The target is a bacterial antibiotic biosynthesis monooxygenase, or possibly one domain of it. Its site is largely helical, bordered by loop and strand residues, and the binder is an antibody Fv with chains VH and VL.

Target sequence: MTNVDVVEVTKFETRSGEEELFRRGMEAGLPILVRQEGYISHEFGTDLDQPLTYWLTVHWQTLQHHTEGFQKSADFQAFVANFRPYLTRPASLSHFSPE

Starting design: VH: EVQLVESGGGLVQPGGSLRLSCAASGFTFDDDYMHWVRQAPGKGLEWVASIWVSDLKQYYADSVKGRFTISADTSKNTAYLQMNSLRAEDTAVYYCARRPGYNIYGDYGEKFYWGQGTLVTVSS VL: DIQMTQSPSSLSASVGDRVTITCRASQDIYNFLAWYQQKPGKAPKLLIYSASKLQSGVPSRFSGSRSGTDFTLTISSLQPEDFATYYCQQPFNSYYSLTFGQGTKVEIK

Here is the predicted structure of the unmutated complex.
Amino acid sequence: MTNVDVVEVTKFETRSGEEELFRRGMEAGLPILVRQEGYISHEFGTDLDQPLTYWLTVHWQTLQHHTEGFQKSADFQAFVANFRPYLTRPASLSHFSPE
Amino acid sequence: EVQLVESGGGLVQPGGSLRLSCAASGFTFDDDYMHWVRQAPGKGLEWVASIWVSDLKQYYADSVKGRFTISADTSKNTAYLQMNSLRAEDTAVYYCARRPGYNIYGDYGEKFYWGQGTLVTVSS
Amino acid sequence: DIQMTQSPSSLSASVGDRVTITCRASQDIYNFLAWYQQKPGKAPKLLIYSASKLQSGVPSRFSGSRSGTDFTLTISSLQPEDFATYYCQQPFNSYYSLTFGQGTKVEIK
Repeated sequence: MTNVDVVEVTKFETRSGEEELFRRGMEAGLPILVRQEGYISHEFGTDLDQPLTYWLTVHWQTLQHHTEGFQKSADFQAFVANFRPYLTRPASLSHFSPE
Repeated sequence: EVQLVESGGGLVQPGGSLRLSCAASGFTFDDDYMHWVRQAPGKGLEWVASIWVSDLKQYYADSVKGRFTISADTSKNTAYLQMNSLRAEDTAVYYCARRPGYNIYGDYGEKFYWGQGTLVTVSS
Repeated sequence: DIQMTQSPSSLSASVGDRVTITCRASQDIYNFLAWYQQKPGKAPKLLIYSASKLQSGVPSRFSGSRSGTDFTLTISSLQPEDFATYYCQQPFNSYYSLTFGQGTKVEIK
């Protein structure tokens, strides 16, 4: 029933010279993420091939915990406000279920 | 087209109460902030309260906290401001305003939509 | 909290004048700044968003610019309908609230 993770994969592209501000913003925002209903775990890291590029992966109990719960909450607005100014373009989002 | 129409203003005595309404059309409440902003005669714009419509999280300026309550009714596409324990300094034109929430996965604008305002006069 | 310092608080000008109004942010807010025009008895009207982008239907004599934390609204040739109060507003870090400058009243000389 709950053994199948739903994995969010989000890619960010930051403004040149503002990588530290983005990282600090994400770090400030992550406490909001980790308290969300349905949150299991996350990893945040730098893309090793593409400059100015970062990845966030999040394991959720269900897709709806991310898309109907967190994304529609005031907490999501607070979370993204920490780092959205440093993005050059919309974040890329995908979900998958491990098979 | 987005339209916001405020109503419920009027003359009220100090200590009294009023309920303002902001009827929205041209969009359906979704991931939006609804705001109340006031302007005292001859003064600038002052933020009063906000609500995130999707989960009804409320925010207030210190000057009104504990006296005013913002709310929204998605079935009526309407936001409200319940004003209690009114004071003379609450005299102002009250505007409602809409801002779509941040959607970092797609395009979004930074545009605000404003109503025409409703006058609240608090006087003996 | 981000403070917005708008100057001048008022100015007198004649039709045809070039008018410049300034807002300074207490910290970097990038291009997240809007300019509004308000006439007596009317709601604020959006003129400029994202520091320099002209809102649809707004005359091209209005322009906005940014230099670091200093933002400028310029009216290249003032018209009779431009006598109004102008506000800057920043939506940068206050996702749930609104922060306005104190306003600049543009009056007939």

All structures and changes in binding described here are computed, not measured. Numbering runs sequentially along each chain and follows no antibody scheme. Binder residues carry the label VH or VL, and unlabelled residues belong to the target.

At the start, the first two VH loops surround K72 to A74, the third VH loop lies across F76, V80 and R84 and reaches A91, and VL covers A78, A81, P85 and Y86. Each mutant is compared with the parent, the best design so far.

Once VH Y102K is made, the predicted interaction with the target is severely undermined. The tyrosine rests against V80, A81 and R84 while its backbone hydrogen-bonds to Q77. The mutant cannot be placed reliably, so its contacts are unknown, but a positive charge plausibly suits neither the nonpolar patch nor the neighbouring arginine.

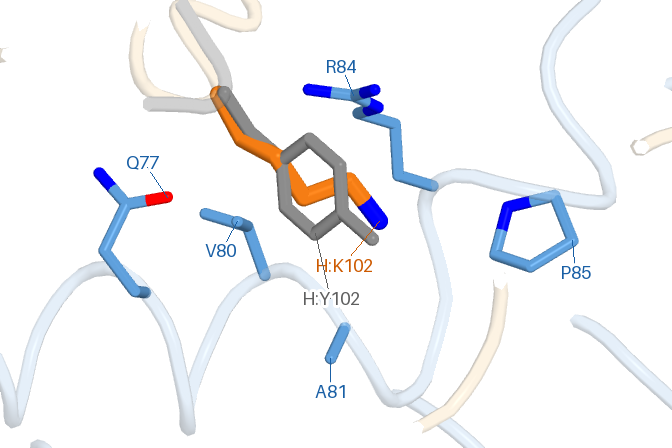
VH Y102K is shown with the old side chain in gray, the new one in orange, and target residues including V80, A81 and R84 in blue. Each close-up shows one of several predicted models, with close polar atoms joined by dashes; the description keeps to bonds found in a majority of the models.

For the binder in complex with the target, VL F92V is predicted to be an affinity-reducing change. Both side chains touch P85, and VH W52 even adds contact with K72. The contacts do not explain the loss, though a small valine may cover proline less well than an aromatic ring does.

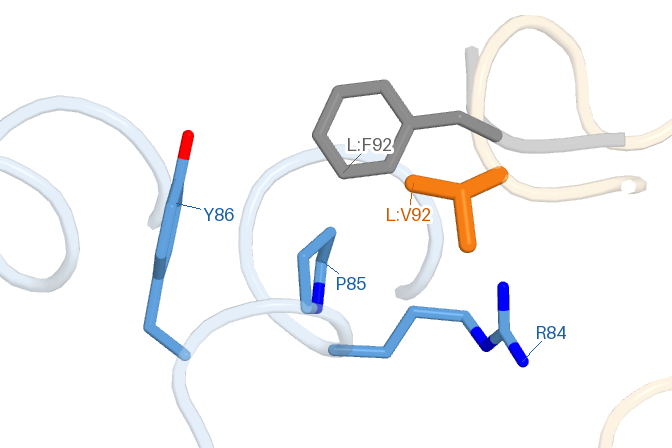
VL F92V is shown beside R84, P85 and Y86.

Against the parent, the mutant combining VH S54D, VH Y59L, VH Y102H and VL Y30R loses heavily on predicted affinity. In the parent, VH S54 meets K72, VH Y59 grazes A74, VH Y102 covers the patch around V80, and VL Y30 hydrogen-bonds to E18 and touches Y86. No dependable structure emerges, and the damage cannot be assigned to any one change.

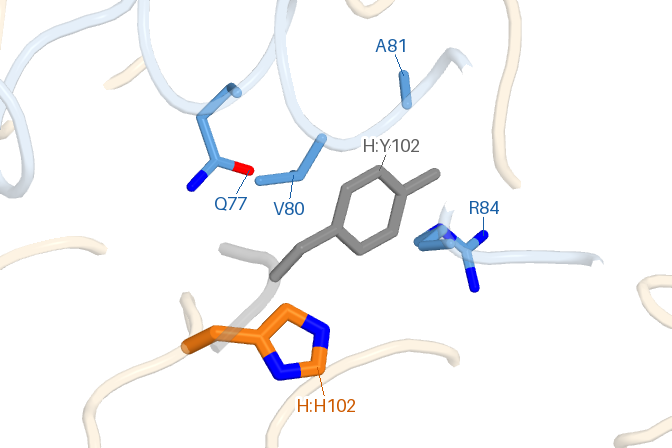
VH Y102H is overlaid on the parent complex near Q77, V80, A81 and R84.

When VH W52F, VH Q58T, VH Y102F and VH D107L are introduced, the modelled complex is much weaker. VH Q58 and VH D107 have little or no contact to lose, whereas VH W52 hydrogen-bonds to the K72 backbone. Phenylalanine lacks the donor for that bond, which is one possible cause, but the mutant's binding geometry is uncertain.

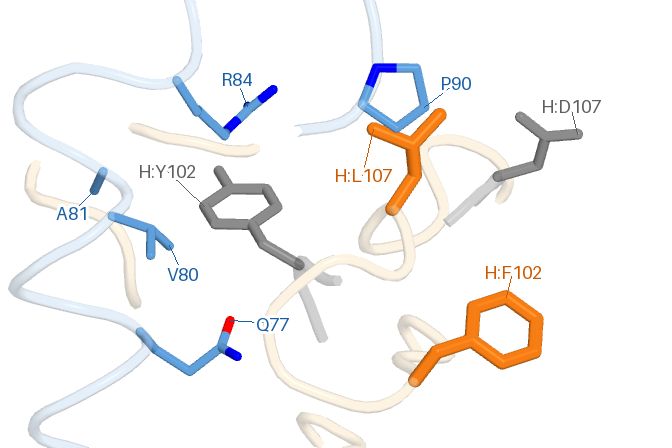
VH Y102F and VH D107L are overlaid on the parent complex near V80, A81, R84 and P90.

The mutant with VH G101N and VH Y102G looks, by prediction, like a far worse binder than the parent. It has no trustworthy placement. Removing the side chain that covers V80 and A81 probably costs packing, and moving a glycine along the loop may also disturb the backbone beside Q77.

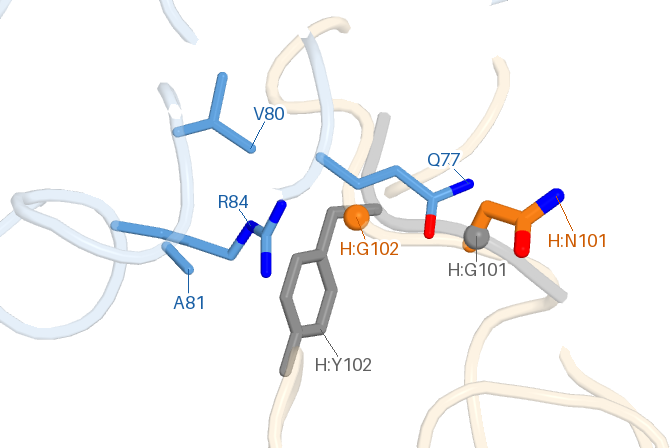
VH G101N and VH Y102G are shown with Q77, V80, A81 and R84.

The thing to know about VH R99Q with VL Y95P is that the pair greatly weakens the predicted interaction. VH R99 has no persistent target contact, while VL Y95 lies against Q77, A78 and A81. Proline removes that aromatic surface and may distort the loop, although the new contacts are unresolved and either change could be responsible.

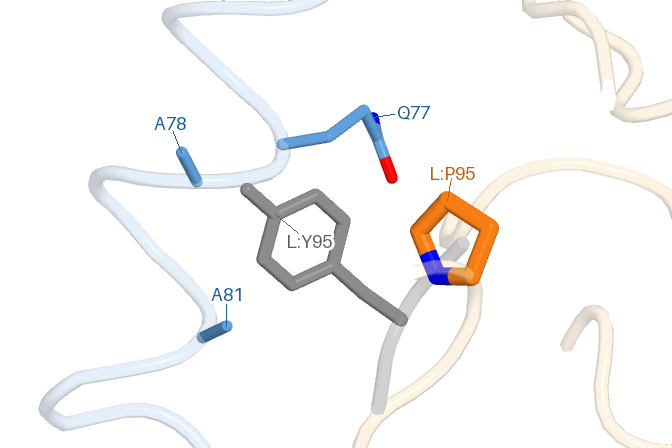
VL Y95P is overlaid on the parent complex beside Q77, A78 and A81.

Once VH W52Q, VH Y102T and VH I104E are made, the computed interaction is badly undermined. All three replace large packing groups with more polar ones, and no convincing complex results. Glutamate seems especially ill suited to the place where VH I104 meets F76, V80 and F83, since burying a charge is costly. The starting design remains the parent.

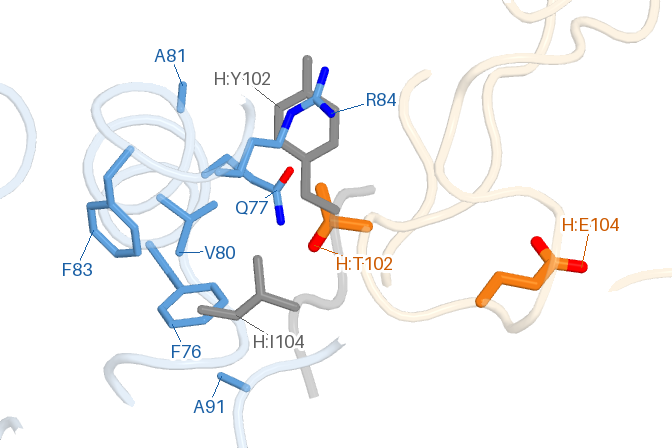
VH I104E and VH Y102T are overlaid on the parent complex near F76, V80, F83 and R84.

For the bound Fv, VH D31T is predicted to be an affinity-enhancing change. A salt bridge to K72 gives way to simple packing, and VH S54 trades its packing against K72 for a hydrogen bond to that residue's backbone. The bridge may be dispensable because VH D30 also pairs with this lysine. This mutant becomes the parent.

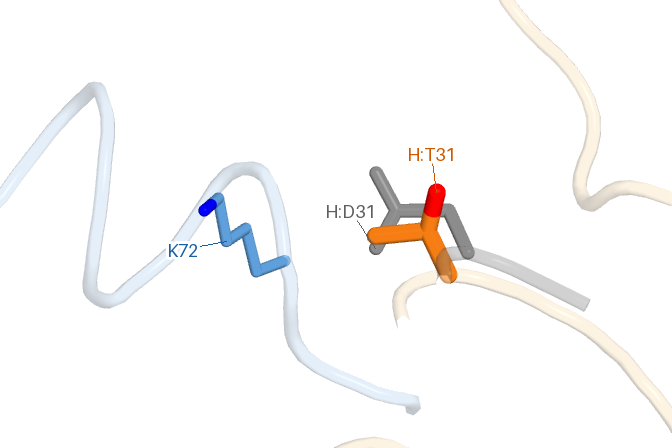
VH D31T is shown beside K72.

Against the new parent, VH Y102I with VH G106K wins on predicted affinity. Isoleucine gives up a hydrogen bond that the tyrosine makes to R84 in this parent, but keeps the backbone bond to Q77 and covers V80, A81 and R84. Nearby, VH Y105 gains a hydrogen bond to Q71, and VH I104 exchanges contact with F83 for R84. VH K106, like the glycine before it, only brushes P90. A compact nonpolar side chain therefore seems to suit VH 102, though neither change is tested alone. Both are carried forward.

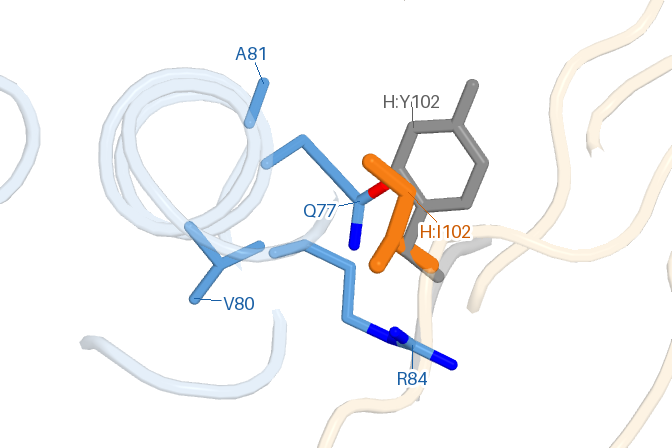
VH Y102I is shown with Q77, V80, A81 and R84.

When VL F92W is introduced, the predicted strength of the complex is essentially no different. Tryptophan keeps P85 and also reaches A81 and R84, so a wider footprint need not be a more favorable one. The parent retains phenylalanine.

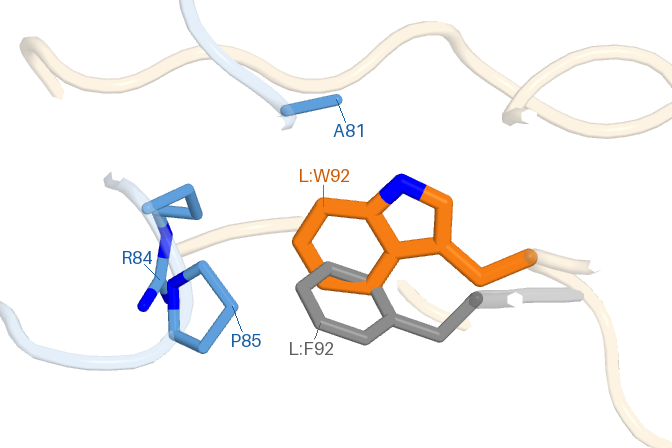
VL F92W is shown with A81, R84 and P85.

The VH I104Y mutant looks like a much worse binder than the parent in the prediction. Tyrosine preserves the backbone hydrogen bond to A91 and extends to F12 and F83, but loses R84. Its neighbours suffer too, as VH I102 leaves A81 and VH Y105 leaves A91. The larger ring probably crowds this hydrophobic spot and displaces the loop.

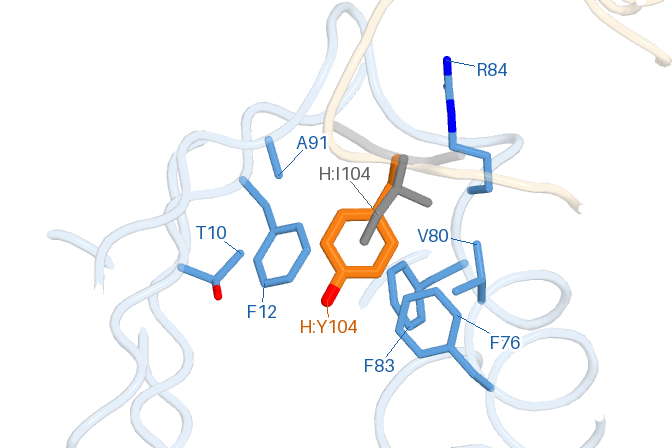
VH I104Y is shown among F12, F76, V80, F83 and A91.

The thing to know about combining VH T31D, VH S54G, VL D28P and VL N93I is that it strengthens the modelled interaction. VL P28 removes a negative charge near E18 and touches L21, so relief of repulsion is a plausible but unproven explanation. The restored VH D31 and the new VH G54 only skim K72, the serine's hydrogen bond is gone, and VL I93 finds no lasting contact. The whole set passes into the parent, undoing VH D31T.

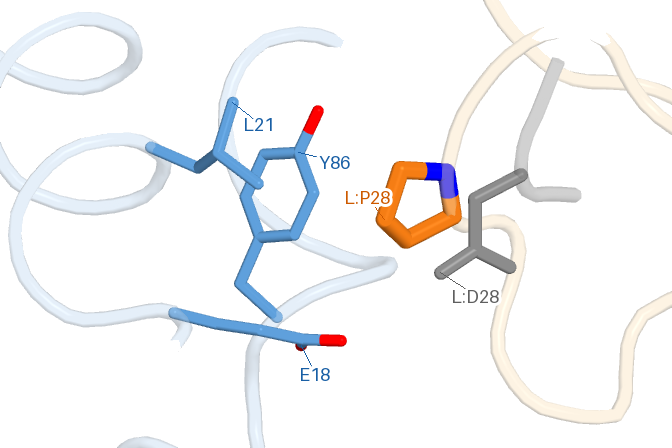
VL D28P is shown with E18, L21 and Y86.

Once VH D107L, VH E110D and VL F32Y are made, the predicted interaction is undermined. VH 107 touches P90 both before and after, and VH 110 has no regular contact in either form. VL Y32 stays on P85 but hydrogen-bonds to R84 instead of packing against it. These contacts offer no clear cause, and the parent stands.

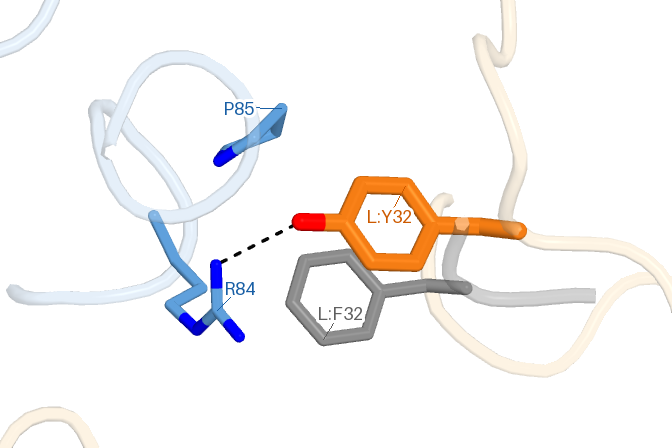
VL F32Y is shown beside R84 and P85.

For the complex, VH W52F with VL S94T is computed to be strongly affinity-reducing. Phenylalanine still lies against S73, A74 and Q77, but the hydrogen bond to the K72 backbone disappears, and VH D55 and VH K57 lose their packing with A74. VL T94 scarcely reaches A81, and new VL contacts with A78 and A81 do not compensate. The indole NH may anchor the second VH loop, though the pair does not isolate its role.

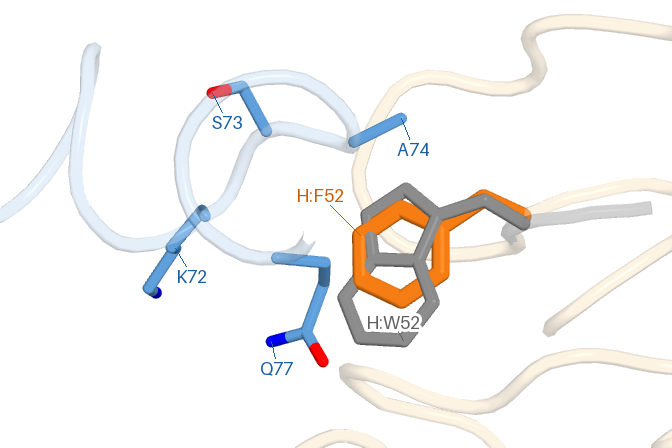
VH W52F is shown with K72, S73, A74 and Q77.

Against the parent, VH D55P with VL Y95H loses by a wide margin on predicted affinity. Proline cannot reproduce the aspartate's hydrogen bond to the A74 backbone, and histidine offers Q77, A78 and A81 a smaller, more polar ring. Either could matter, but there is no reliable structure to distinguish them.

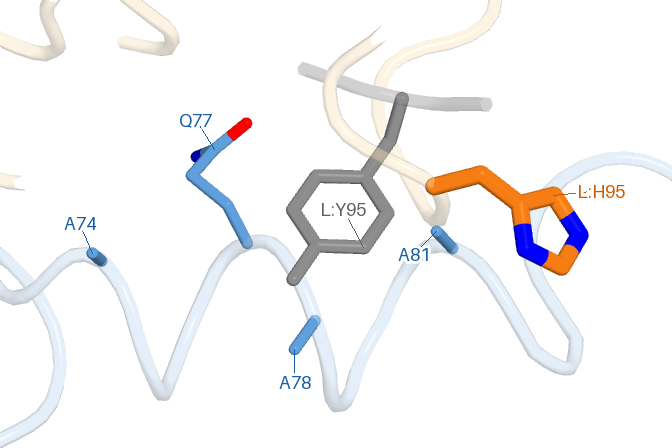
VL Y95H is overlaid on the parent complex near A74, Q77, A78 and A81.

When VH Y33W, VL F32Y and VL S94T are introduced, the modelled complex is tighter. VH W33 keeps Q77 and adds A74. VL Y32 leaves R84, stays on P85 and hydrogen-bonds to the backbone of A81, which VL T94 now touches as well. Elsewhere, VL Y30 bonds to N82 and VH Y108 meets R84, while contacts with L21 and P90 lapse. Both VL changes also occur in losing mutants, so their value may depend on context, or the accompanying changes may decide each result. All three are kept.

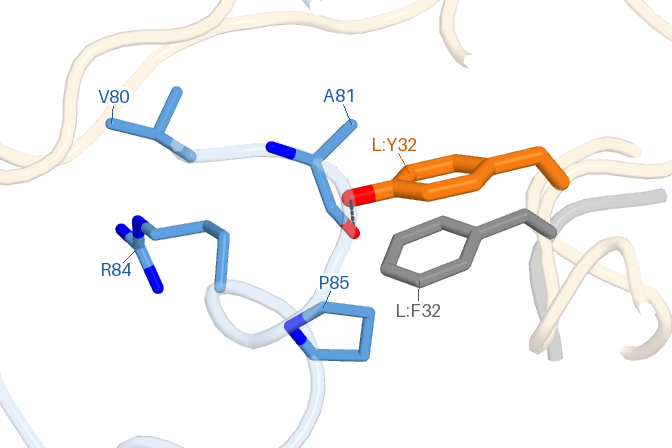
VL F32Y is shown near V80, A81, R84 and P85, with the previous binder overlaid on the new complex.

This mutant is the best design overall and is predicted to bind far better than the start. It carries Y33W, S54G, Y102I and G106K in VH, and D28P, F32Y, N93I and S94T in VL.

Final design: VH: EVQLVESGGGLVQPGGSLRLSCAASGFTFDDDWMHWVRQAPGKGLEWVASIWVGDLKQYYADSVKGRFTISADTSKNTAYLQMNSLRAEDTAVYYCARRPGINIYKDYGEKFYWGQGTLVTVSS VL: DIQMTQSPSSLSASVGDRVTITCRASQPIYNYLAWYQQKPGKAPKLLIYSASKLQSGVPSRFSGSRSGTDFTLTISSLQPEDFATYYCQQPFITYYSLTFGQGTKVEIK

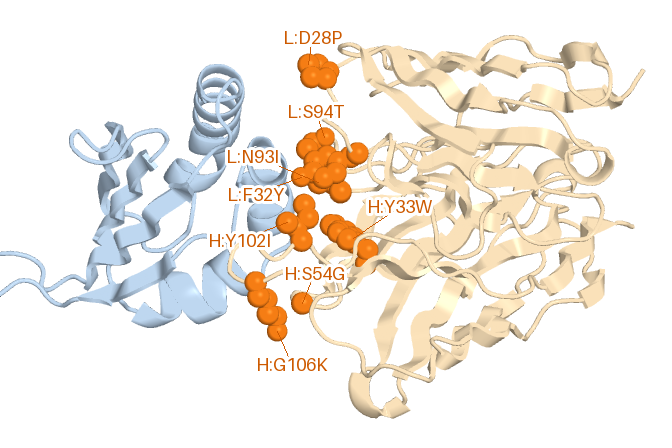
The final complex is shown with the target in pale blue, the binder in pale orange, and side chains that differ from the start as orange spheres.

The predictions favor a binder that combines fitted nonpolar packing with hydrogen bonds to the target's backbone. Isoleucines at VH 102 and VH 104 cover the surface around V80 while their backbones bond to Q77 and A91, and VH Y105 spans Q71, F76 and L93. Around K72 to Q77, the favored design has tryptophans at VH 33 and VH 52, aspartate at VH 55, and acidic partners for K72. In VL, it has an aromatic ring at position 92, no negative charge at position 28, and tyrosines at positions 30 and 32 bonding to N82 and A81. Many of these preferences rest on changes made in groups.

The clearest things to avoid, each tested alone, are lysine at VH 102, a bulky tyrosine at VH 104 and a small valine at VL 92. Every mutant that replaces VH W52, VH D55 or VL Y95 also fares far worse in prediction, although always in the company of other changes.